# Fitting a minibinder to uracil phosphoribosyltransferase

How do you cover a surface where oily side chains and charges lie side by side? Burying the oily ones is favorable, but burying a charge strips away its water, and something must compensate. That is the problem this site on uracil phosphoribosyltransferase from Bifidobacterium adolescentis poses for an 84-residue minibinder.

Here is the target: MDIHVLNHPLVDHKLTVLRDKNTPSSTFRELVSELVMLEAYEATRDIEVVDKPIETPVAPMIGKHIAAPAPIIVPVLRAGLGMLDGMTKMIPSAEVGFLGMKRDEENPTQQITYANRLPEDLTGRQCFLIDPMLATGGTLVAATHYLAERGAKDITAVCILGAPEGLKFVEENLDPSIKFKLVLCAVDEKLNDKCYIVPGLGDAGDRLYGVID

And here is the starting binder: SARAGLLEAYRRVFAAIGDEEIAELEREVFFFIRFYPGTEQNQRILRDLLLFVADLVPPEDEDAYDELVRASEEYFDELDRRRQ

The predicted pose of the binder on its target:
């Protein structure tokens, strides 16, 4: 499994402020967008480009444009919405699709897709799954397999924090025929009894939109 | 305002949804509508999100679906007027 953990002093600094319980939600949202932009830079190193003739104010030249078909960004609802601004800013030609998943109440290690707004055929599309927290890994595996069933073969997941348990689960349960890359800002110590990432940053949705602790 | 009308229509949609885990999406959608910039690209993204939420309306609740569609159209018309 191809895992990229950002190792950069600016990421460390921004994460420290993001994690701090006293950081207000407006600052938290700005930092999420900034960190996601840095992750998008790493996540797109292999993005396909084609030659594009242009003219500068001084001279003609051959530049590069992202190749068609456009990549697709898929926020896993609900928490993935908070990452969308950073991704679309870095990849403005990307399309956006939506995927709604929830735990199966009868089989809590499994996921149910309750809705989607995705192209029916993802063949040839590079896909970027975004979800701020890789905790147990069940959502990420289920979402990745869902896209692969629609023909996606090149899938990159972008998360802010991951837990070792979630990384192990993804490695053990992901279809090995999928070209899969995972980009993270940090891997934390563990999950606690409530499946929160430790030391973590709390509940991402609450930090983005709700109560400031 | 048209945004306020859209938020009210969304509140009615989420009140009609019977699954509590899916209904928790309401907060994130409200925030997205409230704070997402009104650029042309972002309008397309918002339209697709609105359609995603519309698909969650129980089929027997046509009033909630119709209200969301009307509120969405008014909101996008207002955004277009503001740009022109």
């Amino acid at each position: 499994m191809d895992i990229h953990v950002l190792n950069h002093p600016l990421v460390d600094h921004k994460l420290t402020v993001l994690r701090d319980k006293n950081t207000p939600s407006s600052t938290f949202r700005e930092l999420v967008s900034e960190l996601v932009m840095l992750e998008a830079y790493e996540a797109t190193r292999d993005i396909e480009v084609v030659d594009k003739p242009i003219e500068t104010p001084v001279a003609p030249m051959i530049g590069k444009h992202i190749a068609a078909p456009a990549p697709i960004i898929v926020p896993v609802l609900r928490a993935g919405l908070g990452m969308l601004d950073g991704m679309t800013k870095m990849i403005p030609s990307a399309e956006v699709g939506f995927l709604g998943m929830k735990r199966d109440e009868e089989n809590p290690t499994q996921q149910i897709t309750y809705a989607n707004r995705l192209p029916e055929d993802l063949t040839g599309r590079q896909c970027f799954l975004i979800d701020p927290m890789l905790a147990t890994g069940g959502t990420l595996v289920a979402a990745t397999h869902y896209l692969a069933e629609r023909g996606a073969k090149d899938i990159t997941a972008v998360c802010i924090l991951g837990a070792p348990e979630g990384l192990k689960f993804v490695e053990e349960n992901l279809d090995p025929s999928i070209k899969f890359k995972l980009v993270l800002c940090a891997v934390d110590e563990k999950l606690n009894d409530k499946c929160y990432i430790v030391p973590g940053l709390g509940d991402a949705g609450d930090r983005l939109y709700g109560v400031i602790d | 305002s048209a945004r306020a009308g859209l938020l009210e229509a969304y509140r009615r949609v989420f009140a009609a949804i019977g699954d509590e885990e899916i209904a928790e999406l309401e907060r994130e959608v409200f925030f997205f509508i409230r704070f997402y910039p009104g650029t042309e690209q972002n309008q397309r993204i918002l339209r697709d999100l609105l359609l995603f939420v519309a698909d969650l309306v129980p089929p027997e609740d046509e009033d909630a679906y119709d209200e969301l569609v009307r509120a969405s159209e008014e909101y996008f018309d207002e955004l277009d007027r503001r740009r022109q």

Every structure and binding change we discuss comes from a computer model's assessment of the interface, with nothing measured. Each step alters the best design so far, which we call the parent sequence.

## F to E at position 30

We begin with F to E at position 30, and predicted affinity increases slightly. Neither side chain keeps steady contact with the target, so contacts do not explain the gain. The glutamate enters the parent sequence.

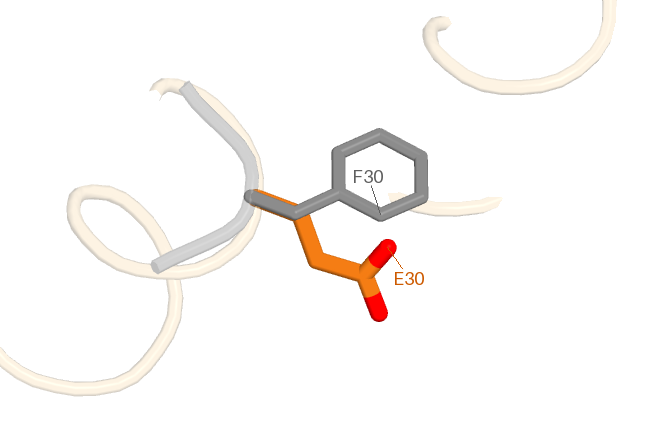
F to E at position 30, old side chain gray and new orange; target residues, blue in other close-ups, are too distant to draw. These views use one predicted model apiece and draw its polar contacts as dashes; the discussion ignores those that don't recur across predictions.

## D to E at position 19, Q to F at position 41

With D to E at position 19 and Q to F at position 41, the modelled interaction gets slightly weaker. The longer acid keeps the salt bridge to target K102. The phenylalanine meets target T88 but loses glutamine's hydrogen bond to the target's P92 backbone, a possible cost. Neither replacement stays.

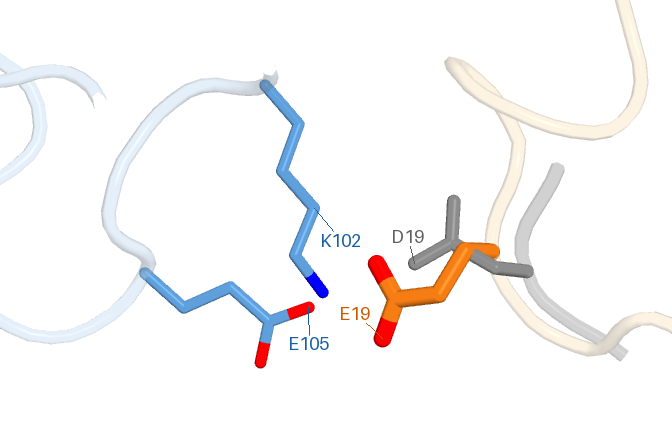
D to E at position 19, with target K102 and E105.

## I to H at position 45, L to M at position 49

Next come I to H at position 45 and L to M at position 49, leaving predicted binding about the same. These third-helix residues still cover target V96, L81 and F98, and histidine adds T88. The patch seems tolerant, and we keep the parent sequence.

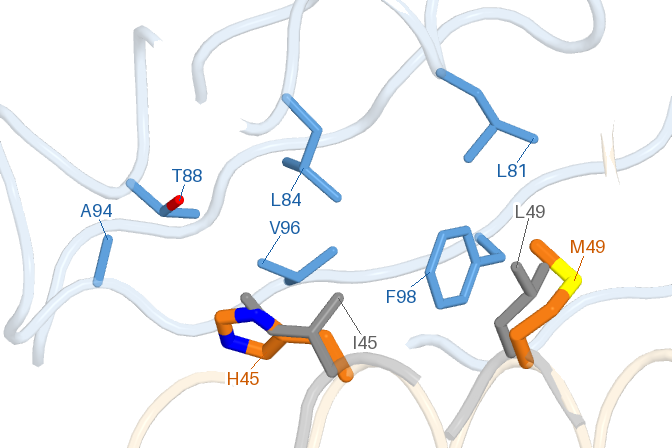
I to H at position 45 and L to M at position 49, near target L81, T88, V96 and F98.

## F to I at position 52

F to I at position 52 is predicted to weaken binding greatly. The ring lies across the target's strands, touching L77, F98 through G100, and Y114 through R117. Isoleucine retains only L77, F98 and R117, and binder D55 loses its salt bridge to target R117. A small branched group apparently cannot replace a broad, flat one, so phenylalanine stays.

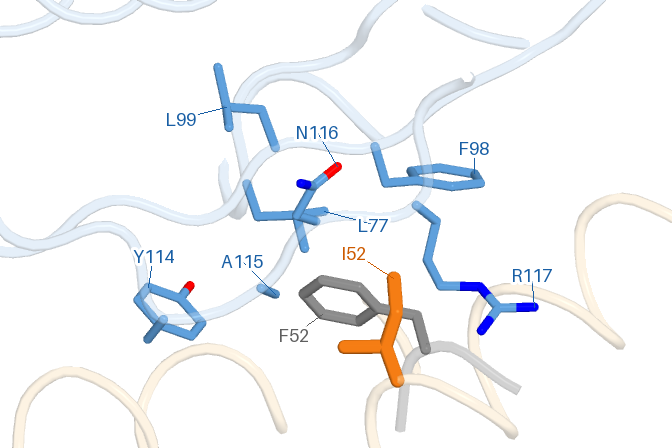
F to I at position 52, among target L77, F98, Y114 and R117.

## N to H at position 42

After N to H at position 42, the modelled interface deteriorates. Asparagine has no steady partner, while histidine grazes target D85 and T88. Elsewhere, binder F32 loses target L81 and binder D55 loses its salt bridge, suggesting that the ring shifts the fit. We discard it.

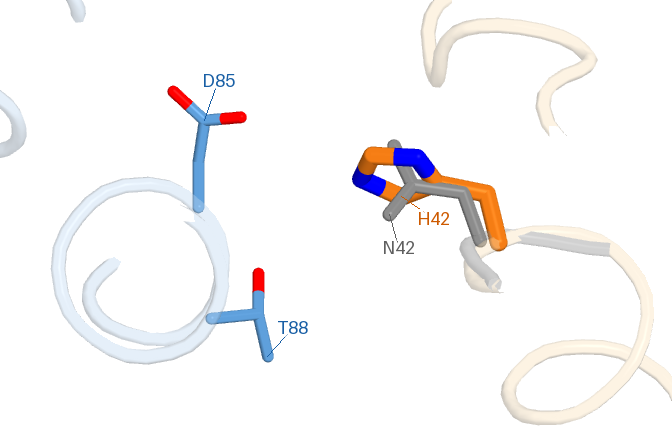
N to H at position 42, beside target D85 and T88.

## E to Y at position 28, F to I at position 52

Combine E to Y at position 28 with F to I at position 52, and we expect a weaker binder. Tyrosine gives up the salt bridge to target R78 while reaching A79, L81 and L208. Isoleucine again covers less of the strands. The setback is milder than with isoleucine alone, so tyrosine may compensate partly, but neither is kept.

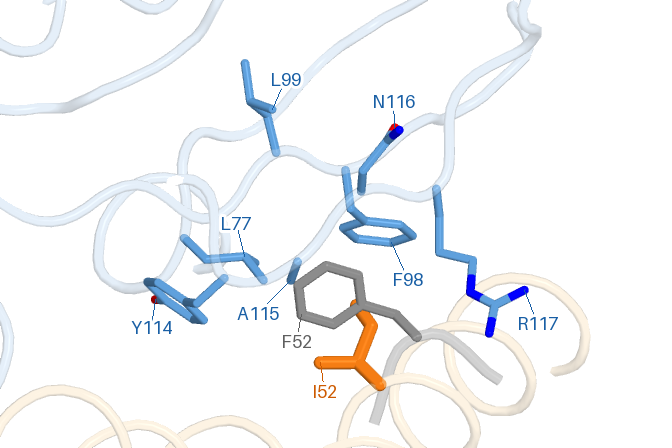
F to I at position 52, with target F98, A115 and R117.

## I to W at position 22, F to I at position 52

This step pairs I to W at position 22 with F to I at position 52, and predicted affinity decreases. Tryptophan keeps the binder loop against target Y114, while binder I52 holds only target A115 and R117. Tryptophan may soften the loss, though its own contacts do not show how. The parent sequence stands.

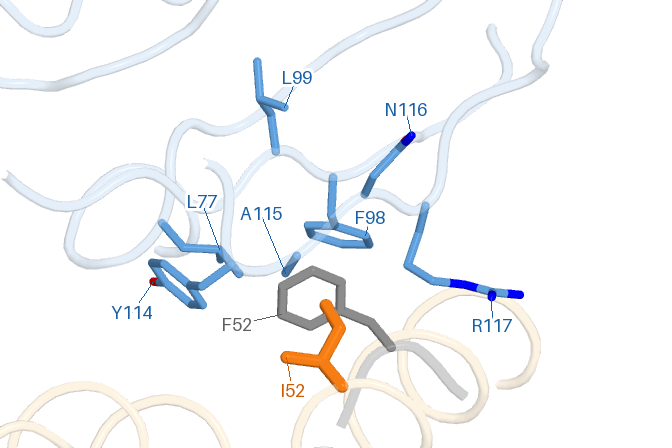
F to I at position 52, near target Y114, A115 and R117.

## I to V at position 33, Q to R at position 41

I to V at position 33 and Q to R at position 41 leave the modelled interaction essentially unchanged. Position 33 stays clear of the target. Arginine trades the hydrogen bond to the target's P92 backbone for others at T88, I91 and A94, apparently an even exchange. We take neither forward.

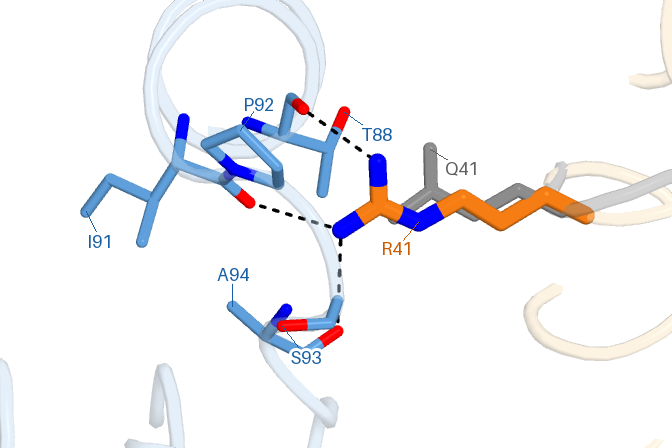
Q to R at position 41, with target T88, I91, P92 and A94.

## Y to L at position 36

Y to L at position 36 is expected to give a weaker binder. This loop tyrosine only brushes target L84 and T88, and leucine loses even that. Binder F52 also slips from target L99 and G100, so tyrosine may help seat the binder. We retain it.

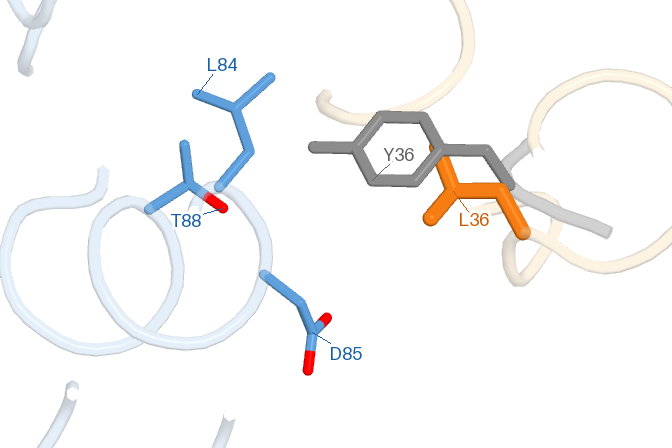
Y to L at position 36, near target L84, D85 and T88.

## F to G at position 31, D to G at position 48

Now take F to G at position 31 and D to G at position 48: the modelled interface improves. The phenylalanine rests against target R29, Y209 and I212, and the aspartate against F98; the glycines merely skim Y209 and F98.

Meanwhile, binder R27 gains a salt bridge to target D203, and binder F35 reaches target R29. Removing bulk may let the second helix settle, or removing a charge beside an aromatic ring may help. This step cannot separate the two, and both replacements join the parent sequence.

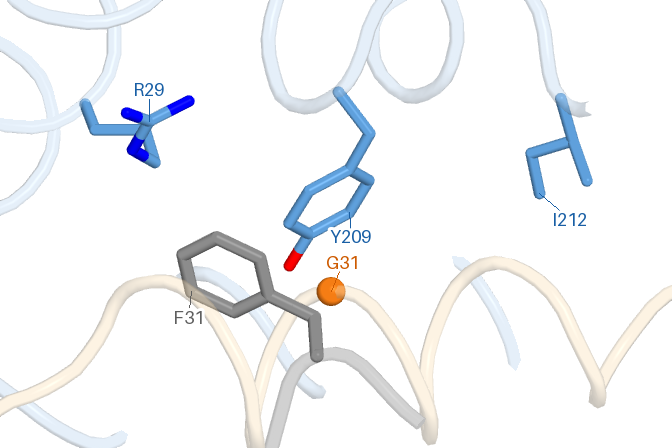
F to G at position 31, with target R29, Y209 and I212.

## L to I at position 56, E to D at position 78

With L to I at position 56 and E to D at position 78, predicted affinity holds steady. Isoleucine keeps target Y114 and lets go of A115, while neither acid in the fourth helix engages the target. These conservative replacements are left behind.

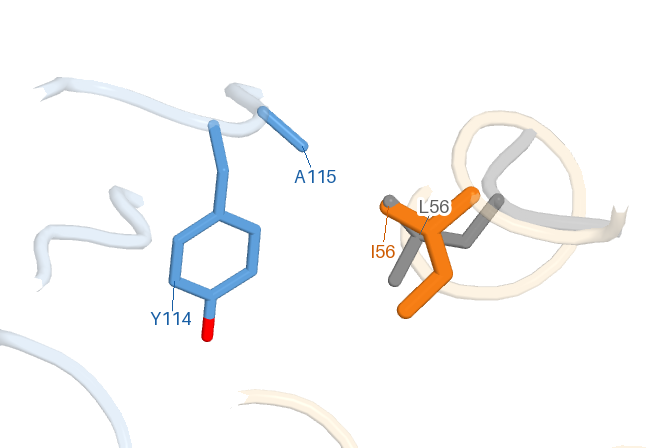
L to I at position 56, beside target Y114 and A115.

## I to L at position 22

I to L at position 22 makes little difference to predicted binding. Both isomers lean on target Y114, presumably offering similar nonpolar surface. The parent sequence is unchanged.

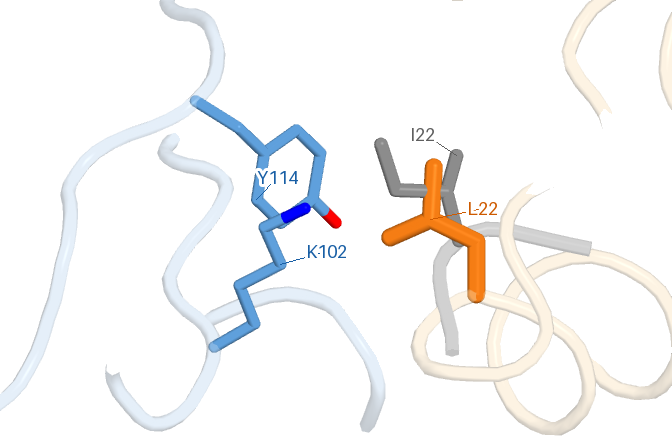
I to L at position 22, with target K102 and Y114.

## I to Y at position 22, G to L at position 48

When we make I to Y at position 22 and G to L at position 48, the modelled interaction gets slightly stronger. Tyrosine maintains the contact with target Y114. Where glycine hardly reaches target F98, leucine fits against G97, F98 and R117. That added coverage is a plausible cause, though neither replacement is tested alone. Both carry forward.

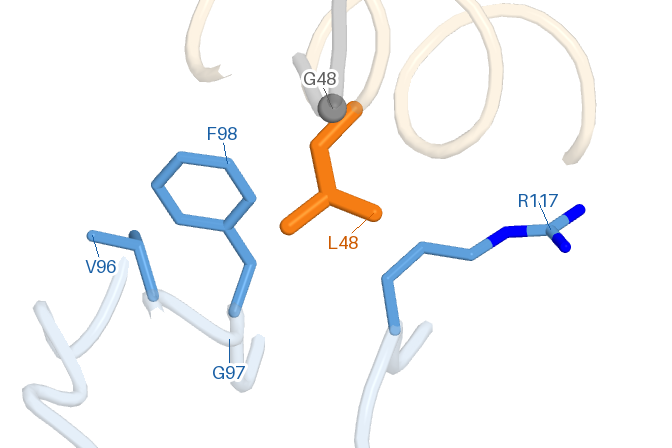
G to L at position 48, among target V96, G97, F98 and R117.

## G to L at position 31

G to L at position 31 is predicted to weaken binding. Leucine contacts target Y209 more fully and adds I212, yet binder R27 loses its salt bridge to target D203. Bulk here seems to displace a useful neighbor, so glycine remains.

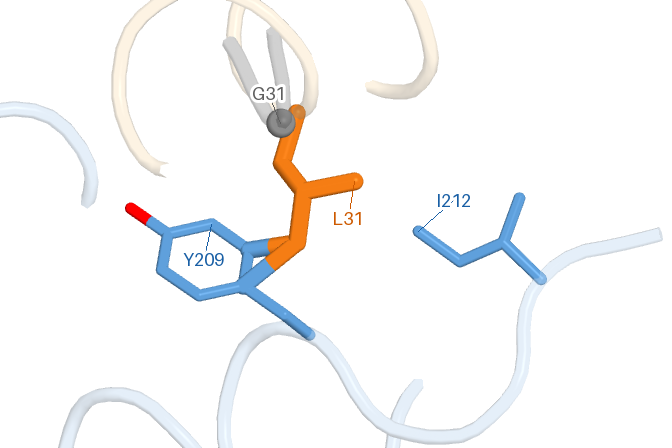
G to L at position 31, beside target Y209 and I212.

## E to Q at position 28

With E to Q at position 28, predicted affinity decreases sharply. In this parent sequence, glutamate hydrogen-bonds to the target's L81 backbone and to Y209. Glutamine still touches both but makes neither bond. Since the shapes are so similar, the carboxylate's charge and hydrogen-bond acceptors probably matter. We keep glutamate.

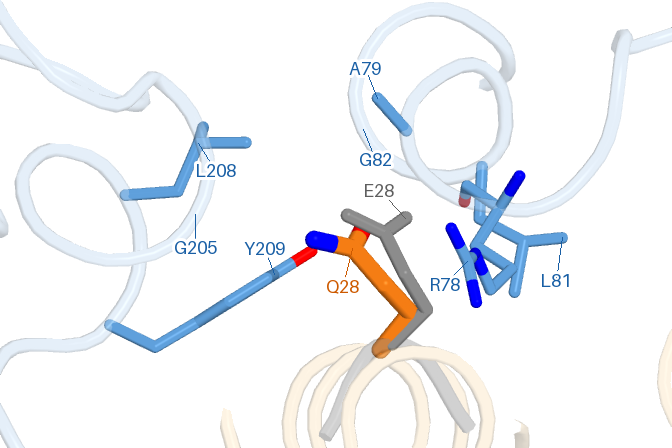
E to Q at position 28, among target R78, A79, L81 and Y209.

## E to D at position 24, G to W at position 31

The variant with E to D at position 24 and G to W at position 31 is expected to be a far weaker binder. Beforehand, the glutamate lies along target R78 and the glycine grazes Y209. Afterward, the model cannot place the binder reliably, so we cannot read new contacts. Crowding by tryptophan would fit the leucine result, but the shorter acid may contribute. Both are dropped.

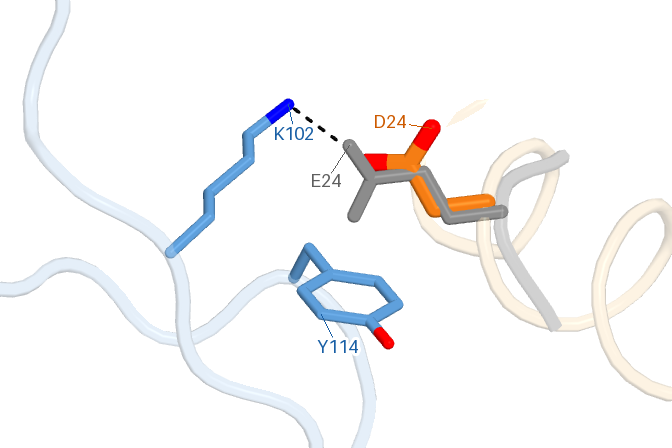
E to D at position 24, with the old binder overlaid on the new pose, and target K102 and Y114.

## Q to I at position 41

Q to I at position 41 leaves the modelled interface about as good as before. Either side chain rests on target T88, suggesting that the amide is dispensable in this parent sequence. Glutamine stays.

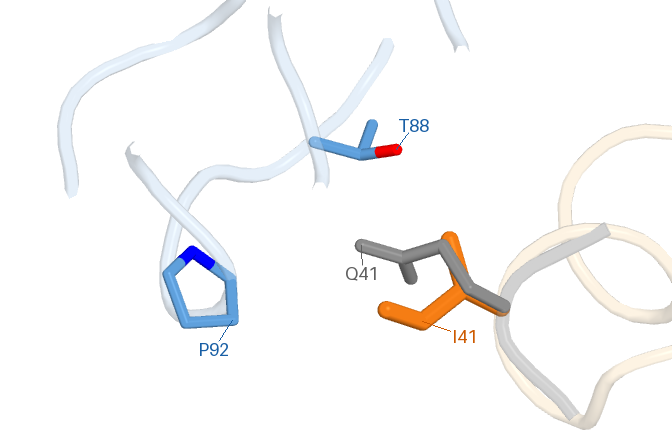
Q to I at position 41, near target T88 and P92.

## Y to V at position 22, Q to R at position 41

After Y to V at position 22 and Q to R at position 41, the modelled interaction gets weaker. Arginine adds a salt bridge to target D85 and hydrogen bonds to D85 and T88. Valine still touches target Y114, but neighboring binder E21 loses its bonds to target R78 and K102. That loop rearrangement may outweigh arginine's gains. We keep neither replacement.

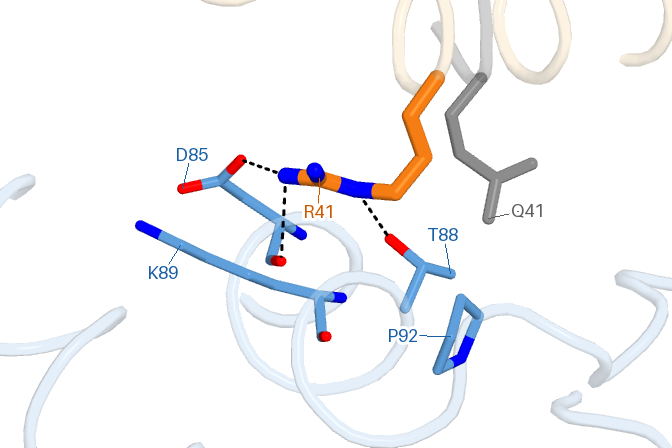
Q to R at position 41, with target D85, T88 and K89.

## What this target wants from a binder

The best design overall is: SARAGLLEAYRRVFAAIGDEEYAELEREVEGFIRFYPGTEQNQRILRLLLLFVADLVPPEDEDAYDELVRASEEYFDELDRRRQ

It carries Y22, E30, G31 and L48, and is expected to be a far stronger binder than the start.

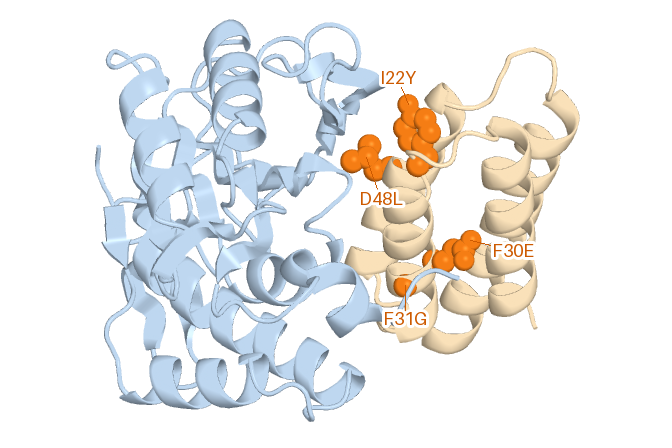
The final complex, target pale blue and binder pale orange, with side chains that differ from the start as orange spheres.

The predictions favor two anchors on the binder. One is a broad aromatic ring at position 52, spread over the target's strands. The other is glutamate at position 28, hydrogen-bonded to target L81 and Y209. Around them, they favor keeping tyrosine at position 36, and the best model pairs binder R27 with target D203 and D206, and binder D55 with target R117.

They also favor glycine at position 31, which appears to leave room for neighboring contacts. Leucine at position 48 with tyrosine at position 22 brings a small predicted gain, as does glutamate at position 30, while position 41 seems fairly tolerant.

What should you avoid? The predictions argue against shrinking the ring at position 52, turning the acid at position 28 into an amide, and filling position 31. An extra contact is worth having only if the rest of the modelled interface can accommodate it.